# Side-chain swaps in a minibinder against a VCBS repeat-containing protein

Our target was a VCBS repeat-containing protein from *Jejuia pallidilutea*.

Target sequence: MPITVFINEKGKKLVNKTHEVFNEPLLGLWTKIASGDFDNDGDIDFIVGNFGQNSQIKASKAEPISLIYADFDNNGSIDPILTQYIDGVPYPFASKDEMTNQIFSLRKKFTNYETYSEAKLEDIFDSEELKRAKKLEANTLQSYYLENKSGKLVPSPLPLEAQFAPIECIVVDDFNSDNNLDIILAGNQSSIRIRIGVIDANYGQLFLGDGKGYFQYVNQKNVA

Starting binder: MSFKEDGNVIIIFYPDPEDPDYARLFIASTDGEPPVEVRFSIENFEEELKEFFSDDEDFEVED

Co-folded model of the target and the binder:
Amino acid sequence: MPITVFINEKGKKLVNKTHEVFNEPLLGLWTKIASGDFDNDGDIDFIVGNFGQNSQIKASKAEPISLIYADFDNNGSIDPILTQYIDGVPYPFASKDEMTNQIFSLRKKFTNYETYSEAKLEDIFDSEELKRAKKLEANTLQSYYLENKSGKLVPSPLPLEAQFAPIECIVVDDFNSDNNLDIILAGNQSSIRIRIGVIDANYGQLFLGDGKGYFQYVNQKNVA
Amino acid sequence: MSFKEDGNVIIIFYPDPEDPDYARLFIASTDGEPPVEVRFSIENFEEELKEFFSDDEDFEVED
């Protein structure tokens, strides 16, 4: 899903300017946004939260993460399915137990873990089901600082410590009284918990801004 | 709602995980107003977006 930018022109219309604001499409599983003047240049910049990266989940332009939506079991509810590429072939991320708990009809199709572990997306859902499904792609799972630079939004990844969990809460303030904006990041995976499990991410992570658009993680074990 | 009529806005939207017929939107502005989170019907998305930003029936959304 792209970050979308509209310009409110004189209170008469909203005009989609996304392609003029971003040099390249930034496609993520975005979860939160915050604003502030993080580089003290007088323009408002942004922090955007994403799904996050772990050791087994990657997204790239060539092999994107995909989120597929349909009512796969015809129960009137939309079933979101997270997929990833392994060697050019798309597979669901969820385990057999997670998938069959979400989509009960699949229990008849997959009676053991070995059969499921070899099943690519096409083995689980037929071509008509996949064609009816809505699809959103992500080429990045990172959270970013978006610098507002002469009418462009220039993305820079947040520090690595911000990237291991989904970001659902962003608090902006000058926490150390140095006149530079800082951020506290916290996460909740509720929107994606069915596919990869739930991590209780009520931790606050403090990142100190240097007033130039760079952030440094503060190890909270040393905050006494 | 007090959004500036000339403000630049960033809108990120995706299906609500608890109700996929709705989109969650994060609306942020370059004019220093606090970001807001709102929830629009996907079926009526353009109409709800127009109503959020203006009471004027002539207000348009150009995608």

Every structure and binding effect described here was computed, not measured.

## 1. Val61→Met

We began with Val61→Met, which scored level with the parent sequence and was set aside. In the binder's fourth strand, valine only grazed the target's Phe6 and Leu14. The longer methionine rested against both, but the extra nonpolar contact brought no predicted benefit.

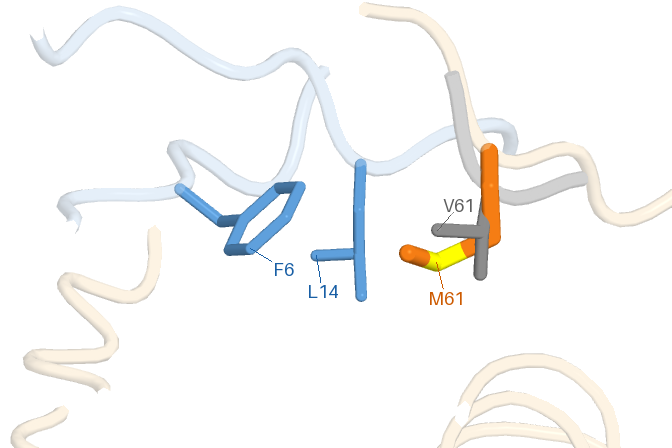
Val61→Met beside target Phe6 and Leu14, with the old side chain gray, the new one orange and target residues blue. The close-ups each come from a single predicted structure, whose polar contacts are dashed; a bond that most other predictions lack is treated as absent in the text.

## 2. Tyr14→Phe

Tyr14→Phe, in the first strand, also left predicted binding unchanged and was not kept. Tyrosine had leaned on the target's Met1, whereas phenylalanine just brushed its Trp30. The hydroxyl group seemed dispensable.

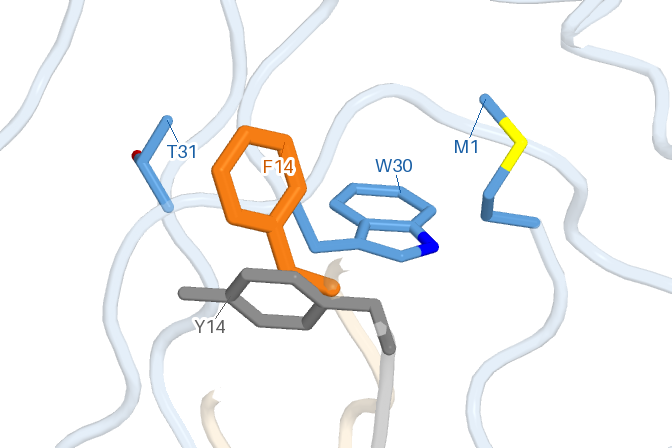
Tyr14→Phe with target Met1, Trp30 and Thr31.

## 3. Thr30→Lys

Thr30→Lys outperformed the parent sequence in silico and took its place. This loop threonine had touched the target's Phe46, while lysine found no lasting partner. A backbone hydrogen bond from binder Glu5 to target Asn8 disappeared as well, so the contacts did not explain the gain.

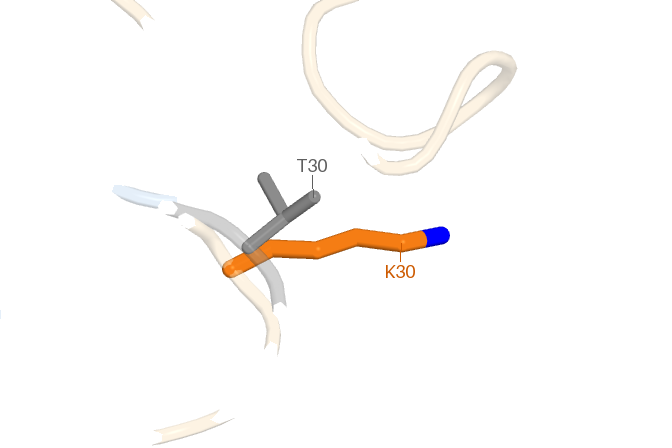
Thr30→Lys, with the old binder overlaid on the new pose.

## 4. Phe3→Met

With Phe3→Met, predicted binding held steady, and we kept phenylalanine. This loop position had no consistent contact with the target beforehand. Afterwards, its backbone and that of binder Glu5 both hydrogen-bonded to target Asn8, to no net advantage.

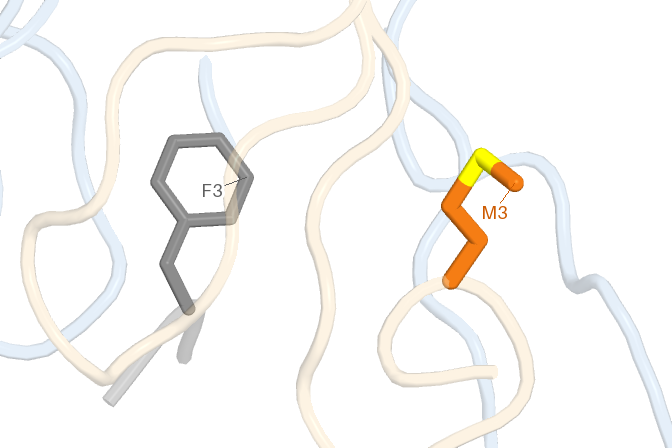
Phe3→Met, with the old binder overlaid on the new pose.

## 5. Leu49→Asn

Leu49→Asn scored far below the parent sequence and was dropped. From the binder's helix, leucine had nestled against the target's Leu14. The asparagine candidate could not be placed on the target reliably, leaving no new contacts to interpret. A polar amide was probably a poor substitute in a hydrophobic pairing.

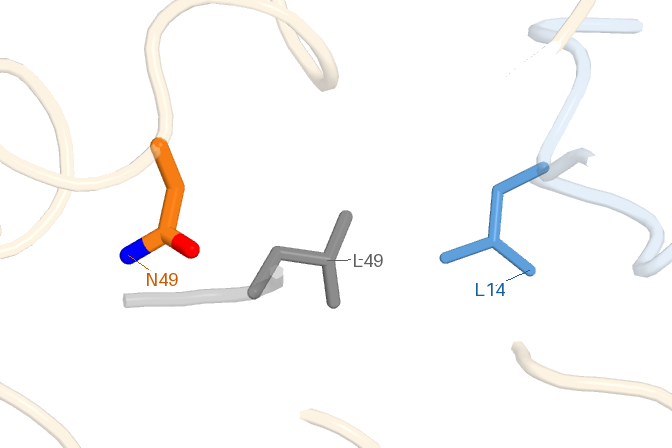
Leu49→Asn near target Leu14, with the variant laid onto the earlier design's pose.

## 6. Phe13→Val

Phe13→Val was predicted to strengthen binding, and we carried it forward. In the first strand, phenylalanine had spread across the target's Met1, Thr4 and Phe6. Valine retained the Phe6 contact and the backbone hydrogen bond with Thr4.

Why would touching less help? Valine branches close to the backbone and favors strands, so it may have supported the pairing with the target while taking up less room.

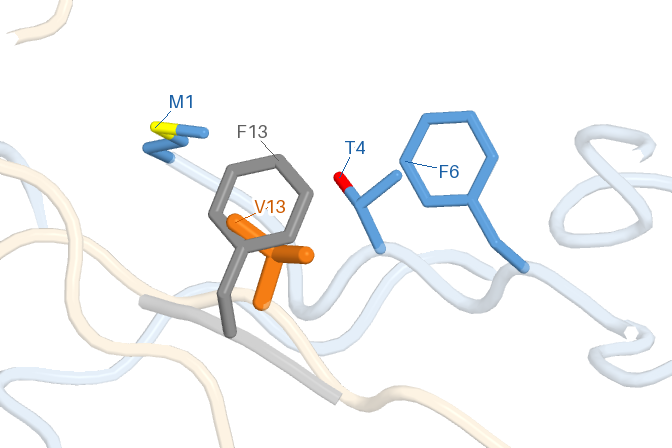
Phe13→Val with target Met1, Thr4 and Phe6.

## 7. Val9→Ile

Val9→Ile, in the same strand, was predicted to stabilize the complex and joined the parent sequence. Valine had met the target's Asn8 only backbone to backbone. Isoleucine preserved that link and added further hydrogen bonding and packing with Asn8.

In the neighboring binder loop, Glu5 and Gly7 also bonded to Asn8, and Asp6 settled against target Glu9. A slightly longer branched side chain may have helped seat this whole stretch.

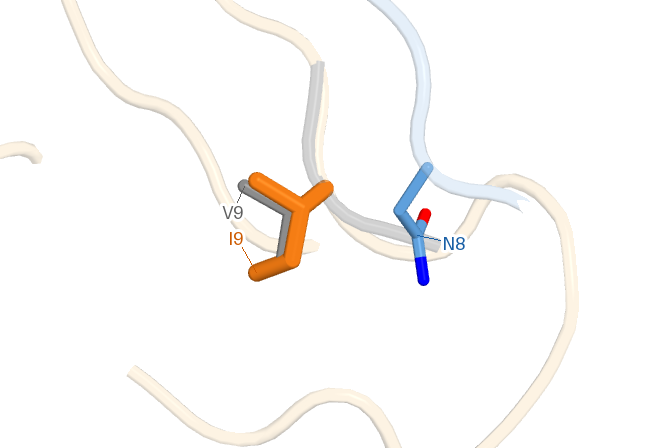
Val9→Ile with target Asn8.

## 8. Ile10→Val

One position along, Ile10→Val underperformed in silico, so isoleucine stayed. Both side chains lay against the target's Ile7 and Phe46, but valine, a carbon shorter, presumably filled the space less well.

The binder's Glu5 and Gly7 also lost hydrogen bonds to target Asn8, and Asp6 left target Glu9. New contacts from binder Phe3 to target Ile7, Val21 and Asn148 did not compensate.

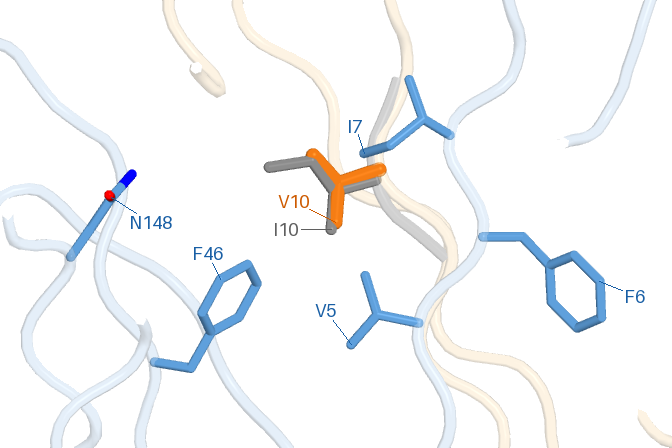
Ile10→Val with target Val5, Phe6, Ile7, Phe46 and Asn148.

## 9. Glu62→Val

Glu62→Val scored above the parent sequence and was adopted. This fourth-strand glutamate had formed a salt bridge with the target's Lys13, but it also sat near the target's negatively charged Glu9.

Valine gave up both charge interactions, while keeping the packing on target Lys13 and Val15 and the backbone bonds to Leu14 and Asn16. Relief from repulsion, along with valine's preference for strands, plausibly outweighed the lost bridge.

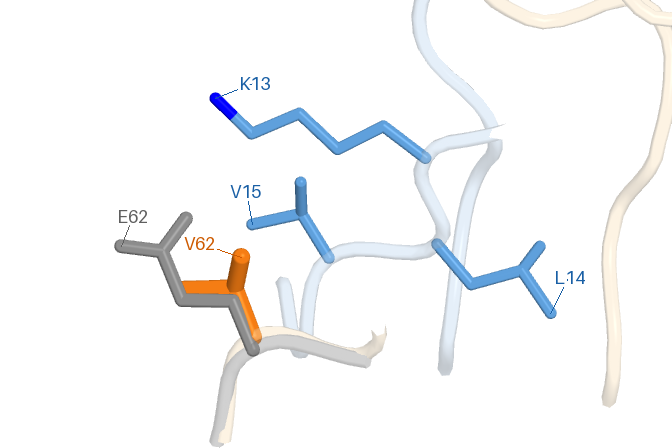
Glu62→Val with target Lys13, Leu14 and Val15.

## 10. Pro15→Gln

Pro15→Gln made no appreciable difference in silico and was left out. Like the proline in this first-strand position, glutamine lay against the target's Met1 and Leu136. It added a hydrogen bond to the Met1 backbone, which may simply have replaced a bond to water.

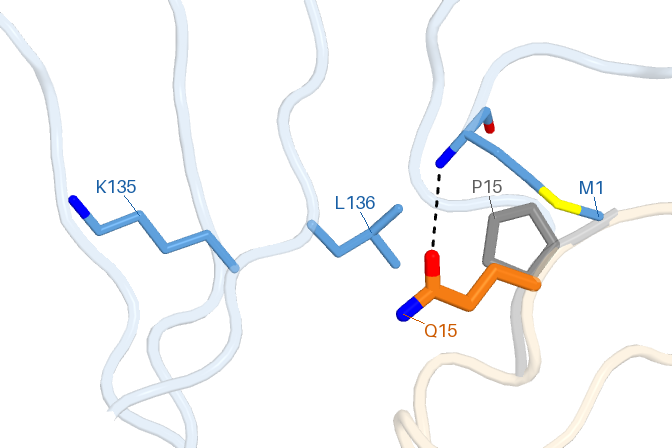
Pro15→Gln with target Met1, Lys135 and Leu136.

## 11. Glu5→Lys

The charge reversal Glu5→Lys was predicted to weaken binding sharply, and we discarded it. Either residue bonded to target Asn8 through its backbone. Around it, however, binder Phe3 lost Asn8, and Asp6 lost target Glu9 and Lys10, although Ala28 gained target Phe46.

A positive charge may have been unwelcome near the target's lysine-rich turn, but no direct side-chain contact established that.

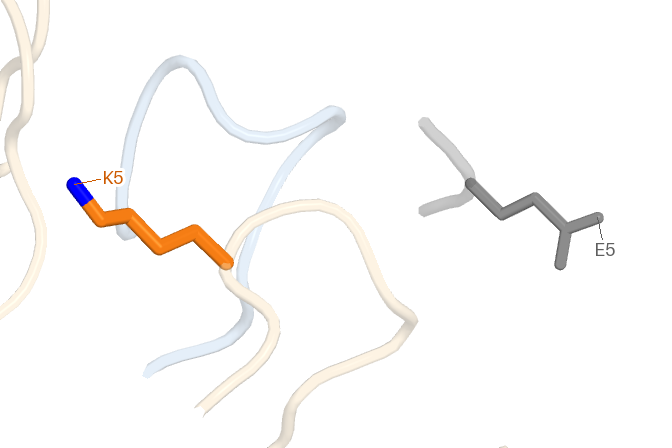
Glu5→Lys, with the old binder overlaid on the new pose.

## 12. Tyr14→Asn

Tyr14→Asn fell far below the parent sequence in silico and went no further. By now the tyrosine rested on the target's Trp30 and Ile33. Asparagine instead touched Met1 and hydrogen-bonded to the Trp30 backbone, and the binder shifted, rearranging its contacts around target Asn8.

Since phenylalanine had been tolerated here, the likely cost was the loss of a large nonpolar ring.

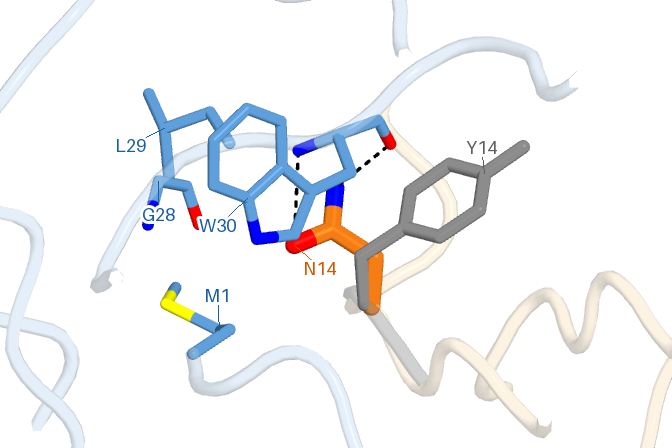
Tyr14→Asn near target Met1, Gly28, Leu29 and Trp30, with the old binder overlaid on the new pose.

## 13. Ile9→Phe

Ile9→Phe was predicted to destabilize the complex, so we retained isoleucine. The ring kept the backbone pairing and packing with target Asn8 and reached Leu14 too. Yet isoleucine's additional hydrogen bonding to Asn8 vanished, as did links from binder Glu5 and Asp6 to the target's Asn8, Glu9 and Lys10.

With valine and phenylalanine both trailing it, isoleucine appeared to offer the best fit of the three.

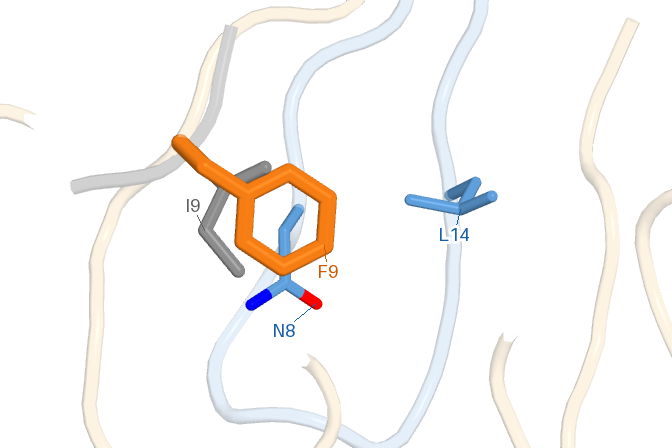
Ile9→Phe with target Asn8 and Leu14.

## 14. Phe45→Tyr

In the helix, Phe45→Tyr outperformed the parent sequence in silico and was carried forward. Phenylalanine had contacted the target's Phe6, and tyrosine covered Met1 as well.

Binder Ile42, Glu46 and Pro17 picked up target Met1, Phe6 and Trp30, respectively, while Asp6 let go of target Glu9. The hydroxyl made no identified hydrogen bond, so broader packing was the likelier explanation.

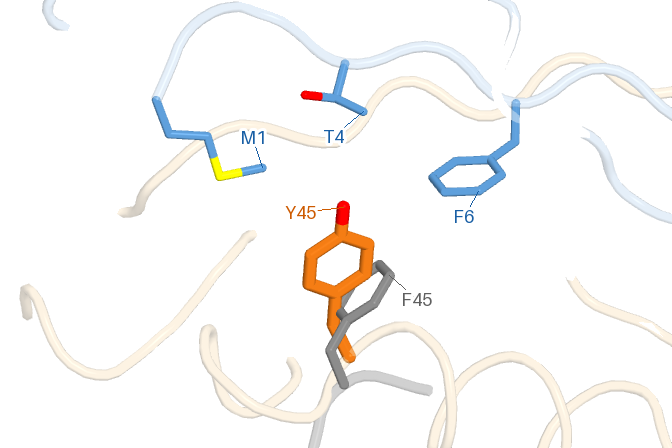
Phe45→Tyr with target Met1, Thr4 and Phe6.

## 15. Val13→Arg

For Val13→Arg, the prediction was much weaker binding, and valine remained. In the parent sequence, valine now touched the target's Met1, Thr4 and Phe6. Arginine held on to Thr4, backbone bond included, and to Phe6, but lost Met1. The binder moved, and its Phe3 came away from target Asn8, Lys12 and Leu14.

A long, charged side chain probably suited this largely nonpolar spot poorly, in keeping with valine's earlier advantage over bulky phenylalanine.

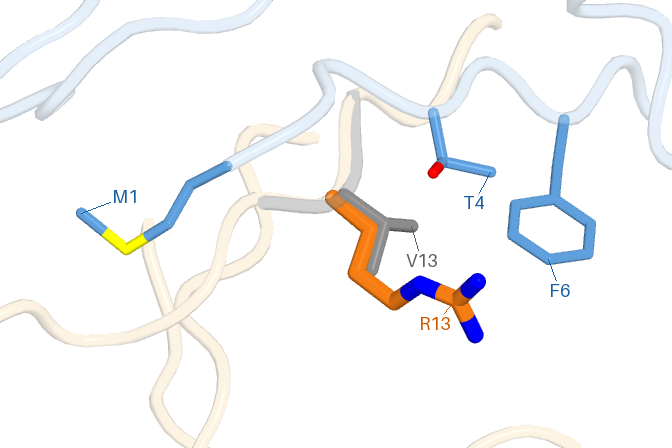
Val13→Arg with target Met1, Thr4 and Phe6.

## 16. Leu49→Phe

Leu49→Phe was predicted to destabilize the complex severely and was not taken up. Leucine had contacted target Leu14, and phenylalanine added Phe6. Meanwhile, binder Phe3 traded target Asn8, Lys12 and Leu14 for Ile7, Val21 and Asn148.

The ring may have crowded the space between helix and target. Taken with the asparagine candidate, this suggested that both size and nonpolar character mattered.

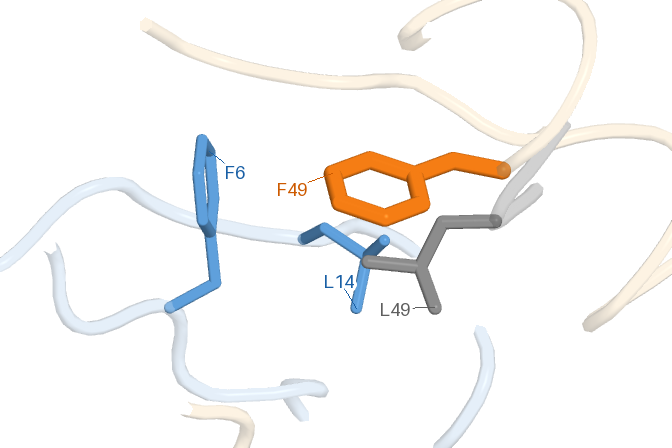
Leu49→Phe with target Phe6 and Leu14.

## What the predictions favor

The best design combined Val9→Ile/Phe13→Val/Thr30→Lys/Phe45→Tyr/Glu62→Val. It scored far above the starting binder, and its interface was predicted with confidence.

Final binder: MSFKEDGNIIIIVYPDPEDPDYARLFIASKDGEPPVEVRFSIENYEEELKEFFSDDEDFEVVD

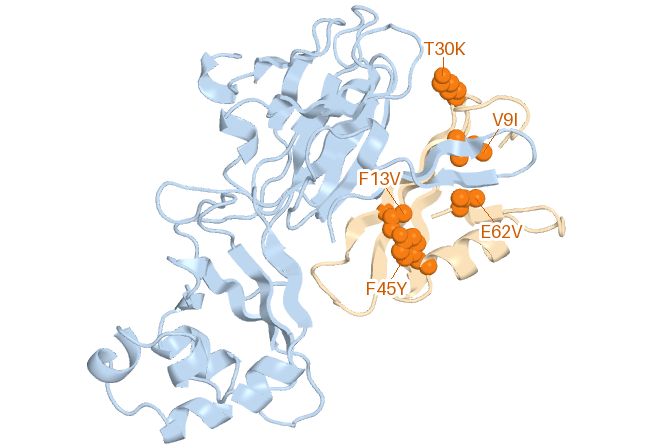
The final complex, with the target pale blue, the binder pale orange and side chains that differ from the start shown as orange spheres.

The predictions favored a binder built on backbone pairing. Its first strand ran along target Thr4, Phe6 and Asn8, and its fourth along Lys12, Leu14 and Asn16. Branched nonpolar side chains suited these strands: isoleucine at binder positions 9 and 10, and valine at 13 and 62.

Around that framework, the models preferred an aromatic ring at binder position 14, by target Trp30 and Ile33, tyrosine at 45, over Met1 and Phe6, and leucine at 49, against Leu14. They also favored glutamate over lysine at 5, and lysine over threonine at 30. In the final model, binder Lys30 formed a salt bridge with target Asp43, although that bridge was absent when the swap first helped.

The predictions argued against small polar residues at binder positions 14 and 49, phenylalanine at 9, 13 or 49, arginine at 13, a shorter side chain at 10, and an acid at 62, near target Glu9. Added contacts at 3, 15 and 61 earned nothing, so this target appeared to reward side chains that fit the paired strands more than those that simply reached farther.